# Designing a nanobody against RelE

Our target is the addiction module toxin RelE from Enterobacterales.

Target sequence: MGVYLTPEFDAERRRLGITDKILCKTARKVFSGLKGSQLGKFTYKRRMALPKVSERDGARSIIFFNDGEHLYFFYLYAKSSLTKKKGKEIEDAEIDIFCSIASDFIEMDESRIKALLEEKELFEVNCDE

Starting nanobody, numbered sequentially along the chain: EVQLVESGGGLVQPGGSLRLSCAASGFPFSKYAMSWVRQAPGKGLEWIGRIGARGLAFYNPSLKSLVTISRDNSKNTLYLQMNSLRAEDTATYYCAKNVGDEFPPFLEPGDYYWGQGTTVTVSS

Co-folded model of the target and the binder:
Amino acid sequence: MGVYLTPEFDAERRRLGITDKILCKTARKVFSGLKGSQLGKFTYKRRMALPKVSERDGARSIIFFNDGEHLYFFYLYAKSSLTKKKGKEIEDAEIDIFCSIASDFIEMDESRIKALLEEKELFEVNCDE
Amino acid sequence: EVQLVESGGGLVQPGGSLRLSCAASGFPFSKYAMSWVRQAPGKGLEWIGRIGARGLAFYNPSLKSLVTISRDNSKNTLYLQMNSLRAEDTATYYCAKNVGDEFPPFLEPGDYYWGQGTTVTVSS
């Protein structure tokens, strides 16, 4: 089971000071069954605590995961940056889009993952250390 | 300032194909994800898809089989290839850049810099 991130996630997590160690700790929790809030098939929302930031102002990650397979950190956002003040934090149509993308990621074979890593459209976090 | 200029729209017969272009300037295009969005007459905005800075694309599942998004970072140009066009694909098509680094499935006008749009009409 590998731990991967999209380039956009990697850039934002670095800007926010979220280290590889924090990502690996989160991944170990997800692999053990602590996946966060399920938004749909293969798709979970998980809180990311940030240094010196209150829990309310912290970040959220969208992750894709199927038990016994790879974990993908897809999208990182601040809860306060969402504009859906009248209703859900994430609208039903947005959840459908995330779930479709999650299926695309979960269905990738190892050769496709390798190609994305070589093209720098995906990054791997080494959590074995 | 961010500028996005769409082109390539026009009249096309049902079953036809069309390639739209978006010329980008005023920002480091190769570092940003880009989106295509459309609006049919009398309807709300519909997100078509997004392409990452290096070419990984994601699509609205309702349109996934009909469209392909690509980019040429050396020309600061975003493309939308549309195939097997139907009357319901008649719309104004917009190129969009996310204001922040957030994933752009959210259809709020203030979350994007927008182009002026290019109109596609699918009709006999």

Every structure and outcome here is a computed prediction; nothing is measured at the bench.

## 1. Position 58

We begin by changing the binder's phenylalanine 58 to methionine. In CDR2, its ring rests against the target's Phe74, Ile101 and Phe105.

The mutation is predicted to be harmful, so we keep the original as the parent sequence. No reliable pose emerges; perhaps this hydrophobic patch prefers a rigid ring.

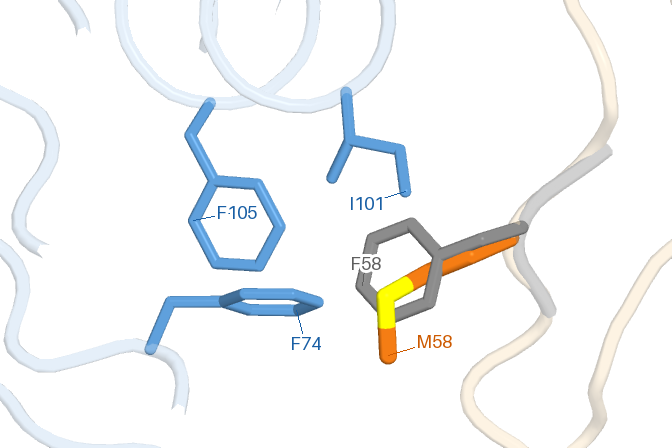
Phenylalanine 58 (gray) to methionine (orange), with target Phe74, Ile101 and Phe105 (blue). Here and below, any dashes link polar atoms that lie close in one sampled model; the discussion ignores those that don't recur across predictions.

## 2. Position 106

Now take phenylalanine 106 to arginine, in CDR3. The phenylalanine touches target Tyr75 and Glu94.

This is expected to help, and the candidate becomes the parent sequence. Arginine forms a salt bridge with Glu94, whose negative charge probably makes it a better partner for a cation than for a ring.

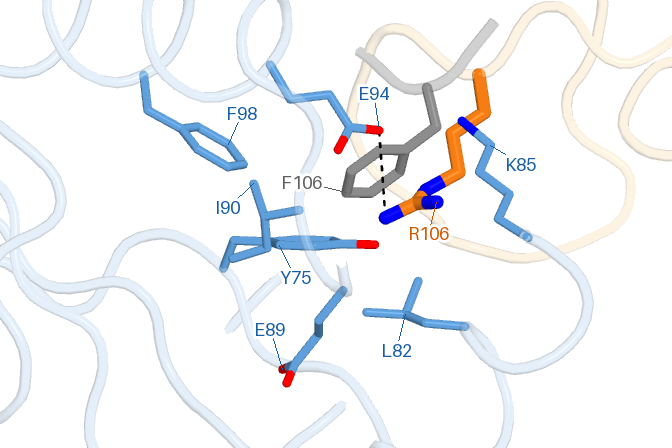
Phenylalanine 106 to arginine, near target Tyr75 and Glu94.

## 3. Position 50

Next comes arginine 50 to tyrosine. This CDR2 arginine, originally salt-bridged to target Glu8, now only grazes it.

The change is predicted to be very harmful, and we discard it. The binder cannot be placed confidently, but losing a positive charge near Glu8 is a plausible cause.

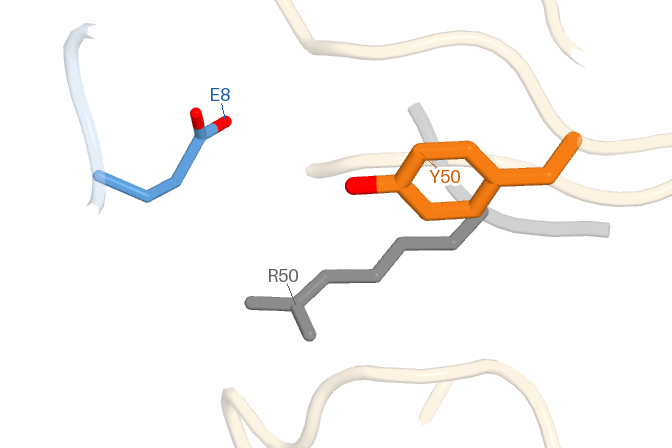
Arginine 50 to tyrosine, beside target Glu8.

## 4. Position 102

What about glutamate 102 to arginine? This CDR3 glutamate just brushes target Tyr75.

The reversal is predicted to be helpful and joins the parent sequence. Arg102 lies against target Leu82 and makes a second salt bridge to Glu94, so complementary charge likely explains the gain.

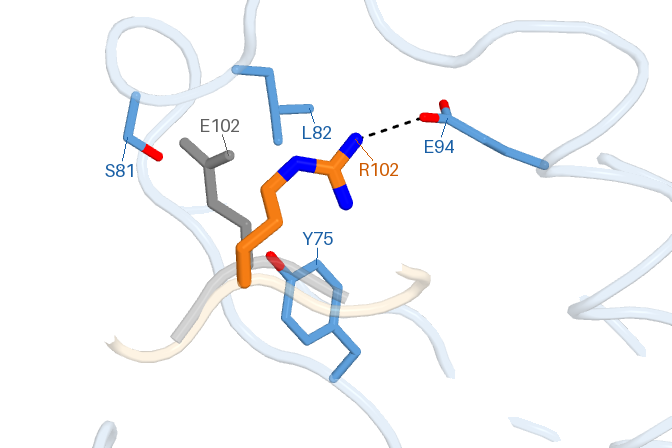
Glutamate 102 to arginine, with target Leu82 and Glu94.

## 5. Positions 102 and 106

Here we change arginine 102 to glutamine and arginine 106 to tyrosine. Both arginines pair with target Glu94.

Together the mutations are expected to hurt, and the arginines stay. Gln102 hardly reaches target Tyr75, while Tyr106 contacts target Leu82, Lys85 and Glu94. That packing apparently cannot replace two salt bridges.

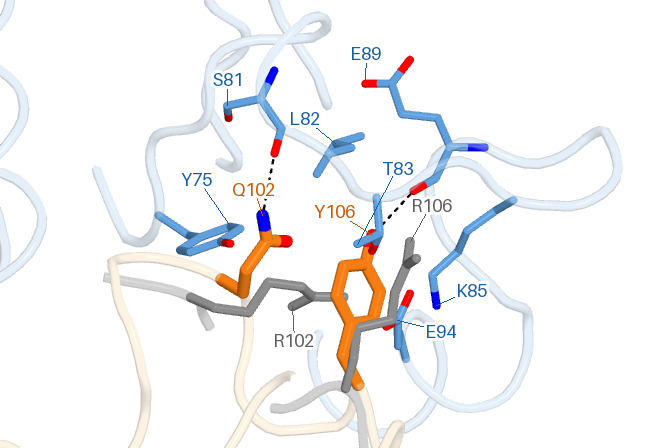
Arginine 102 to glutamine and arginine 106 to tyrosine, around target Leu82 and Glu94.

## 6. Position 104

We turn to proline 104 to phenylalanine. This CDR3 proline nestles against Glu94, Ile97 and Phe98 on a target helix.

We drop this candidate, since the swap is predicted to be harmful. Phenylalanine keeps Glu94 and Phe98 but misses Ile97. Proline's compact, constrained ring may hold the loop in shape.

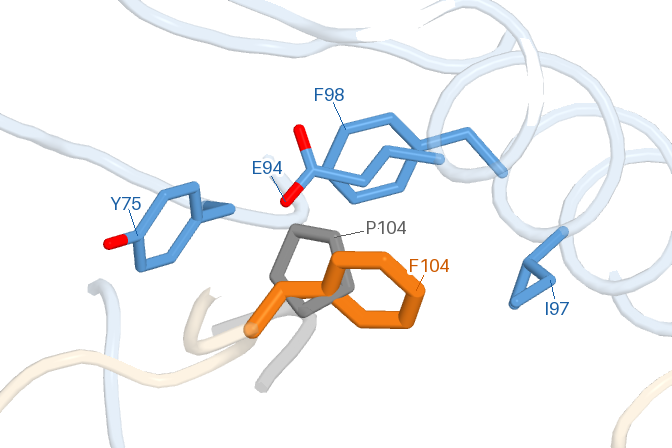
Proline 104 to phenylalanine, against target Glu94, Ile97 and Phe98.

## 7. Positions 52, 53, 58 and 108

This candidate combines glycine 52 to leucine, alanine 53 to asparagine, phenylalanine 58 to tyrosine and glutamate 108 to aspartate. The first two, in CDR2, skim target Glu121; Phe58 occupies its hydrophobic patch; and CDR3's Glu108 pairs with target Lys85.

The set is expected to help, and all four carry forward. Leu52 packs against target Pro7 and Glu121, and binder Leu56 regains a backbone hydrogen bond to Glu121. Asn53 and Tyr58 keep their predecessors' contacts, while Asp108 loses the salt bridge. A snugger CDR2 may be responsible, though no single mutation can take credit.

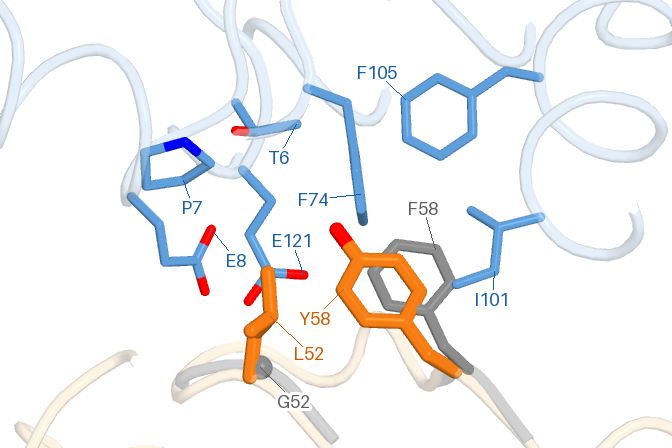
Glycine 52 to leucine and phenylalanine 58 to tyrosine, with target Pro7, Phe74, Ile101 and Glu121.

## 8. Position 104

Consider proline 104 to serine. The proline currently touches target Glu94 and Phe98.

Serine is expected to hurt badly, so proline remains. There is no dependable pose to inspect, but a small polar residue plausibly sacrifices both rigidity and packing.

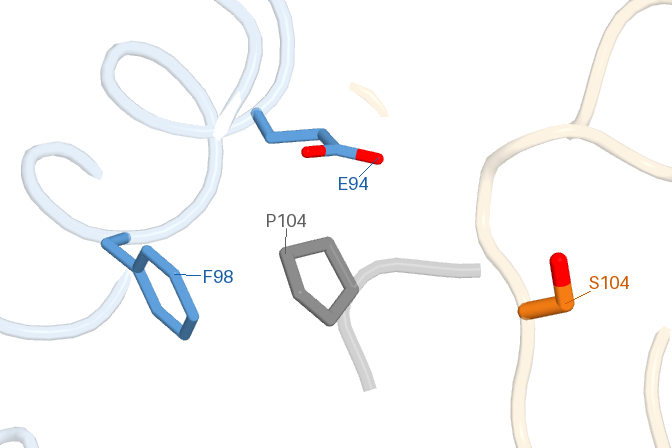
Proline 104 to serine, overlaid on the earlier pose beside target Glu94 and Phe98.

## 9. Position 106

Now we mutate arginine 106 to asparagine. The arginine bridges to target Glu94 and hydrogen-bonds to the target backbone at Lys88 and Glu89.

Predicted to be very harmful, this mutation is left behind. Asparagine only grazes target Lys85 and Glu94, presumably lacking the reach and charge for those bonds.

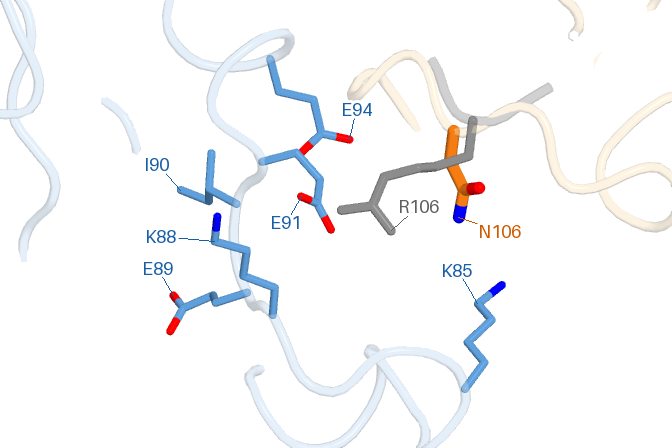
Arginine 106 to asparagine, near target Lys88, Glu89 and Glu94.

## 10. Positions 103 and 106

We pair phenylalanine 103 to glycine with arginine 106 to isoleucine. CDR3's Phe103 sits among target Phe74, Tyr75, Ile97, Phe98 and Ile101, with a backbone hydrogen bond to Tyr75. Arg106 makes the bonds we just saw.

The pair is expected to hurt greatly, and we keep neither. No trustworthy pose results, probably because a hydrophobic anchor and a salt bridge disappear together.

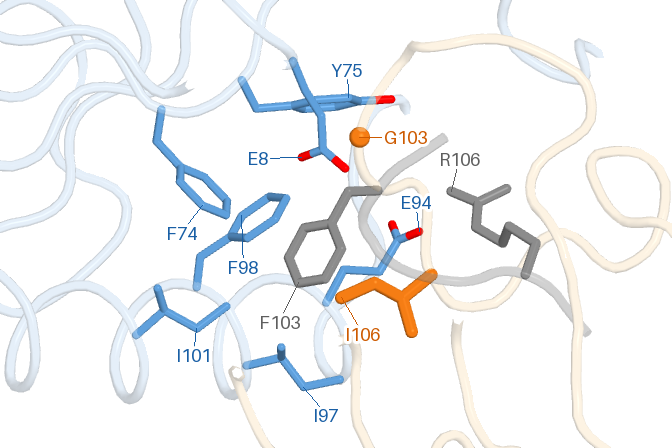
Phenylalanine 103 to glycine and arginine 106 to isoleucine, with target Phe74, Tyr75 and Glu94.

## 11. Positions 52, 101, 103 and 104

Next we have leucine 52 to isoleucine, aspartate 101 to serine, phenylalanine 103 to tryptophan and proline 104 to methionine. On the target, the old residues respectively touch Pro7 and Glu121, Glu8, the hydrophobic patch, and Glu94 and Phe98.

This combination is predicted to be strongly harmful; the parent sequence stands. Ile52 loses target Glu121 and Met104 loses target Phe98, although Trp103 retains the patch and Ser101 hydrogen-bonds to target Glu12. The lost packing may matter, but we cannot apportion blame.

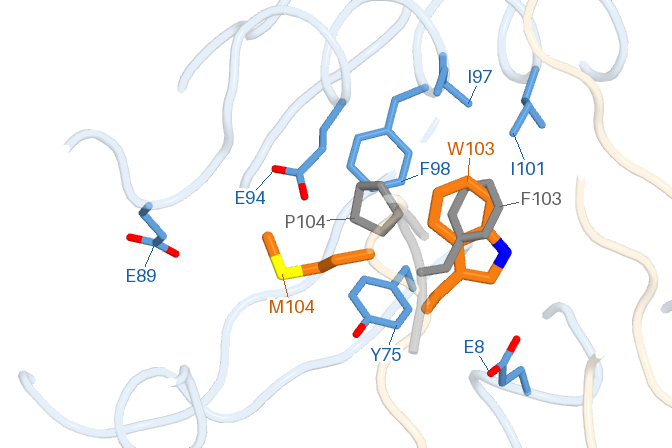
Phenylalanine 103 to tryptophan and proline 104 to methionine, near target Tyr75, Glu94 and Phe98.

## 12. Positions 57 and 101

Take alanine 57 to threonine with aspartate 101 to glycine. CDR2's Ala57 has no stable contact, and CDR3's Asp101 lies against target Glu8.

These are predicted to be helpful, and both enter the parent sequence. Neither new residue steadily touches the target, so contacts don't explain the gain. Removing a negative charge beside Glu8 is one possibility.

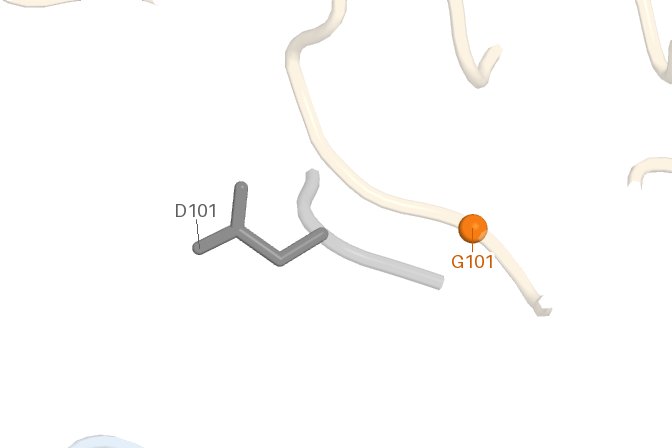
Aspartate 101 to glycine, with the old binder superimposed on the new pose.

## 13. Position 102

What does arginine 102 to glutamine do alone? The arginine engages target Leu82 and Glu94.

It is expected to hurt, and we retain arginine. Glutamine finds no lasting contact, and binder Phe103 loses its hydrogen bond to target Tyr75. The salt bridge may therefore also help position the loop.

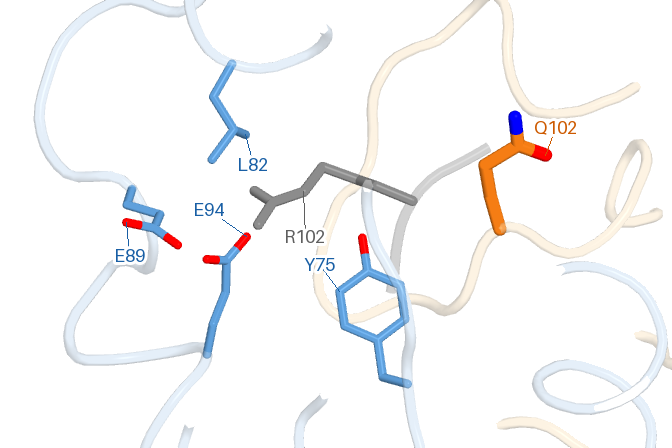
Arginine 102 to glutamine, beside target Tyr75, Leu82 and Glu94.

## 14. Positions 52, 98, 102 and 104

This candidate carries leucine 52 to alanine, asparagine 98 to arginine, arginine 102 to serine and proline 104 to serine. Leu52 touches target Pro7 and Glu121, Arg102 and Pro104 meet the target's Glu94 helix, and CDR3's Asn98 has no steady partner.

The set is predicted to be very harmful and goes no further. The pose shifts: Ala52 and Ser102 make only glancing contacts, Arg98 stays unengaged, and Ser104 hydrogen-bonds to target Tyr75. Trimming both loops likely unseats the binder.

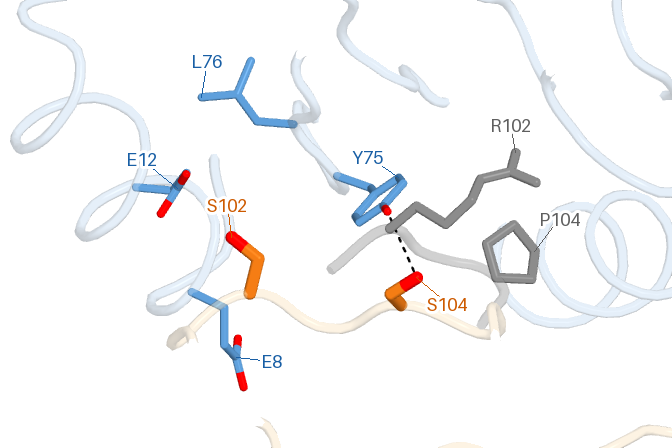
Arginine 102 to serine and proline 104 to serine near target Glu8 and Tyr75, with the old binder overlaid on the new pose.

## 15. Positions 52, 102, 103 and 106

Now try leucine 52 to glutamine, arginine 102 to serine, phenylalanine 103 to methionine and arginine 106 to lysine. The leucine contacts target Pro7 and Glu121, the phenylalanine fills the hydrophobic patch, and both arginines pair with target Glu94.

We set these aside, as they are expected to hurt severely. Lys106 preserves its salt bridge and Gln52 hydrogen-bonds to target Glu8, but Ser102 disengages and Met103 loses target Ile97, Phe98 and Ile101. Those losses probably dominate.

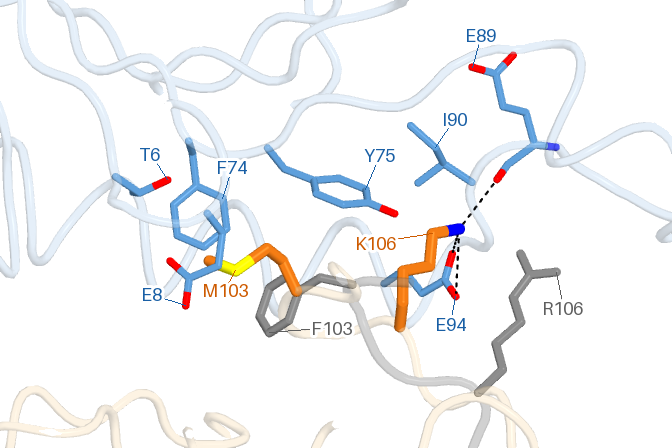
Phenylalanine 103 to methionine and arginine 106 to lysine, with target Phe74, Tyr75 and Glu94.

## 16. Position 56

In CDR2, we change leucine 56 to isoleucine. Leucine rests on target Leu116 and Glu121, with a backbone hydrogen bond to the latter.

The swap is predicted to be highly harmful, so leucine stays. Isoleucine keeps both packing contacts but loses the hydrogen bond; branching closer to the backbone may distort the loop.

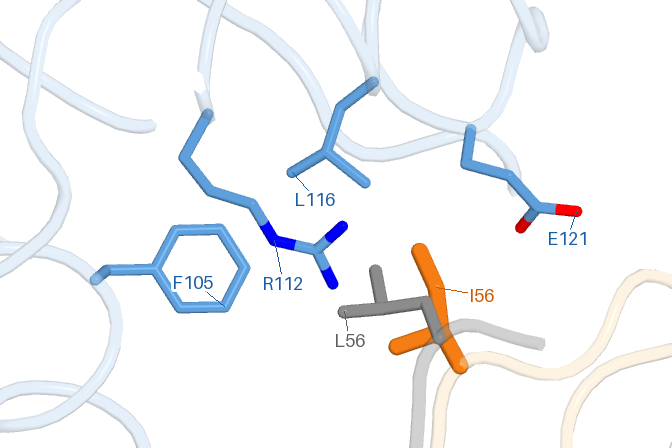
Leucine 56 to isoleucine, near target Leu116 and Glu121.

## 17. Position 102

Here is arginine 102 to isoleucine, replacing the side chain that meets target Leu82 and Glu94.

This is expected to hurt a great deal, and the parent sequence holds. Isoleucine merely brushes target Tyr75, and two CDR2 hydrogen bonds to target Glu121 vanish. Again, length and positive charge seem important.

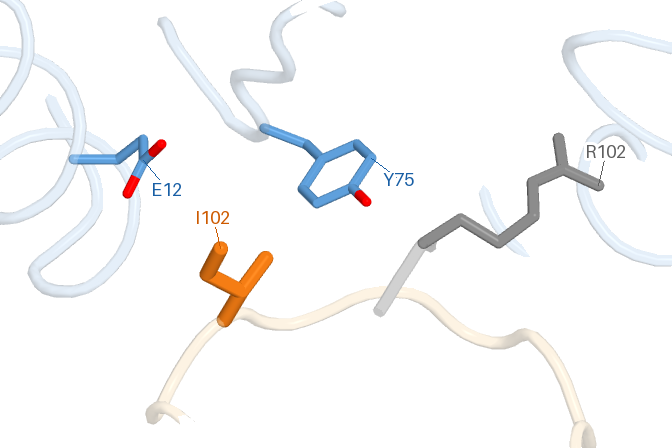
Arginine 102 to isoleucine near target Glu12 and Tyr75, with the old binder placed on the new pose.

## 18. Position 103

We mutate phenylalanine 103 to isoleucine. The ring spans target strand residues Phe74 and Tyr75 and helix residues Ile97, Phe98 and Ile101.

Isoleucine is predicted to be very harmful and is not kept. It touches only the strand, the hydrogen bond to Tyr75 goes, and binder Arg102 loses its salt bridge. Hydrophobicity without the ring's reach appears insufficient.

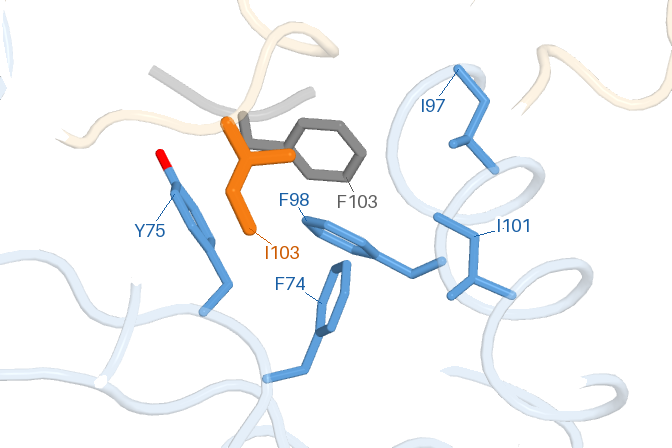
Phenylalanine 103 to isoleucine, among target Phe74, Tyr75, Ile97, Phe98 and Ile101.

## What RelE wants from a binder

Our best design is candidate 12, predicted to be far better than the start, with a confidently modelled interface.

Its sequence is: EVQLVESGGGLVQPGGSLRLSCAASGFPFSKYAMSWVRQAPGKGLEWIGRILNRGLTYYNPSLKSLVTISRDNSKNTLYLQMNSLRAEDTATYYCAKNVGGRFPPRLDPGDYYWGQGTTVTVSS

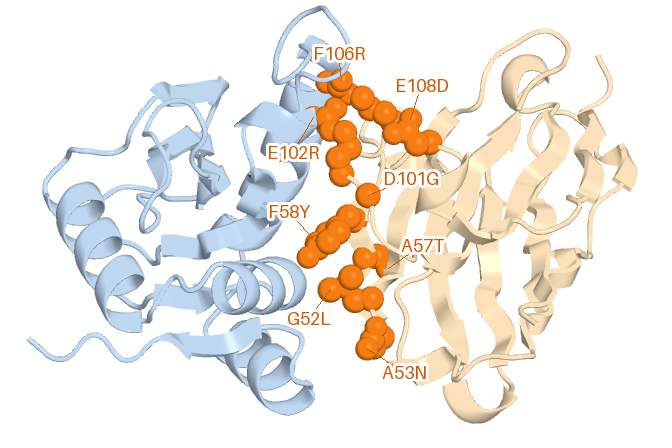
The final complex, with the target pale blue, the binder pale orange and mutated side chains as orange spheres.

The predictions favor aromatic rings at binder positions 58 and 103 against the target's hydrophobic patch: tyrosine or phenylalanine at 58, and phenylalanine at 103, with Pro104 alongside. They favor arginines at 102 and 106, each helpful when introduced alone, converging on target Glu94. In CDR2, they favor Arg50 near target Glu8, and Leu56 within a stretch of backbone hydrogen bonds to target Glu121. Binder Leu52 adds packing there, though its effect is never isolated.

By these predictions, we should avoid neutralizing those arginines, trading the rings for aliphatic chains, replacing the proline, or branching next to the backbone at position 56.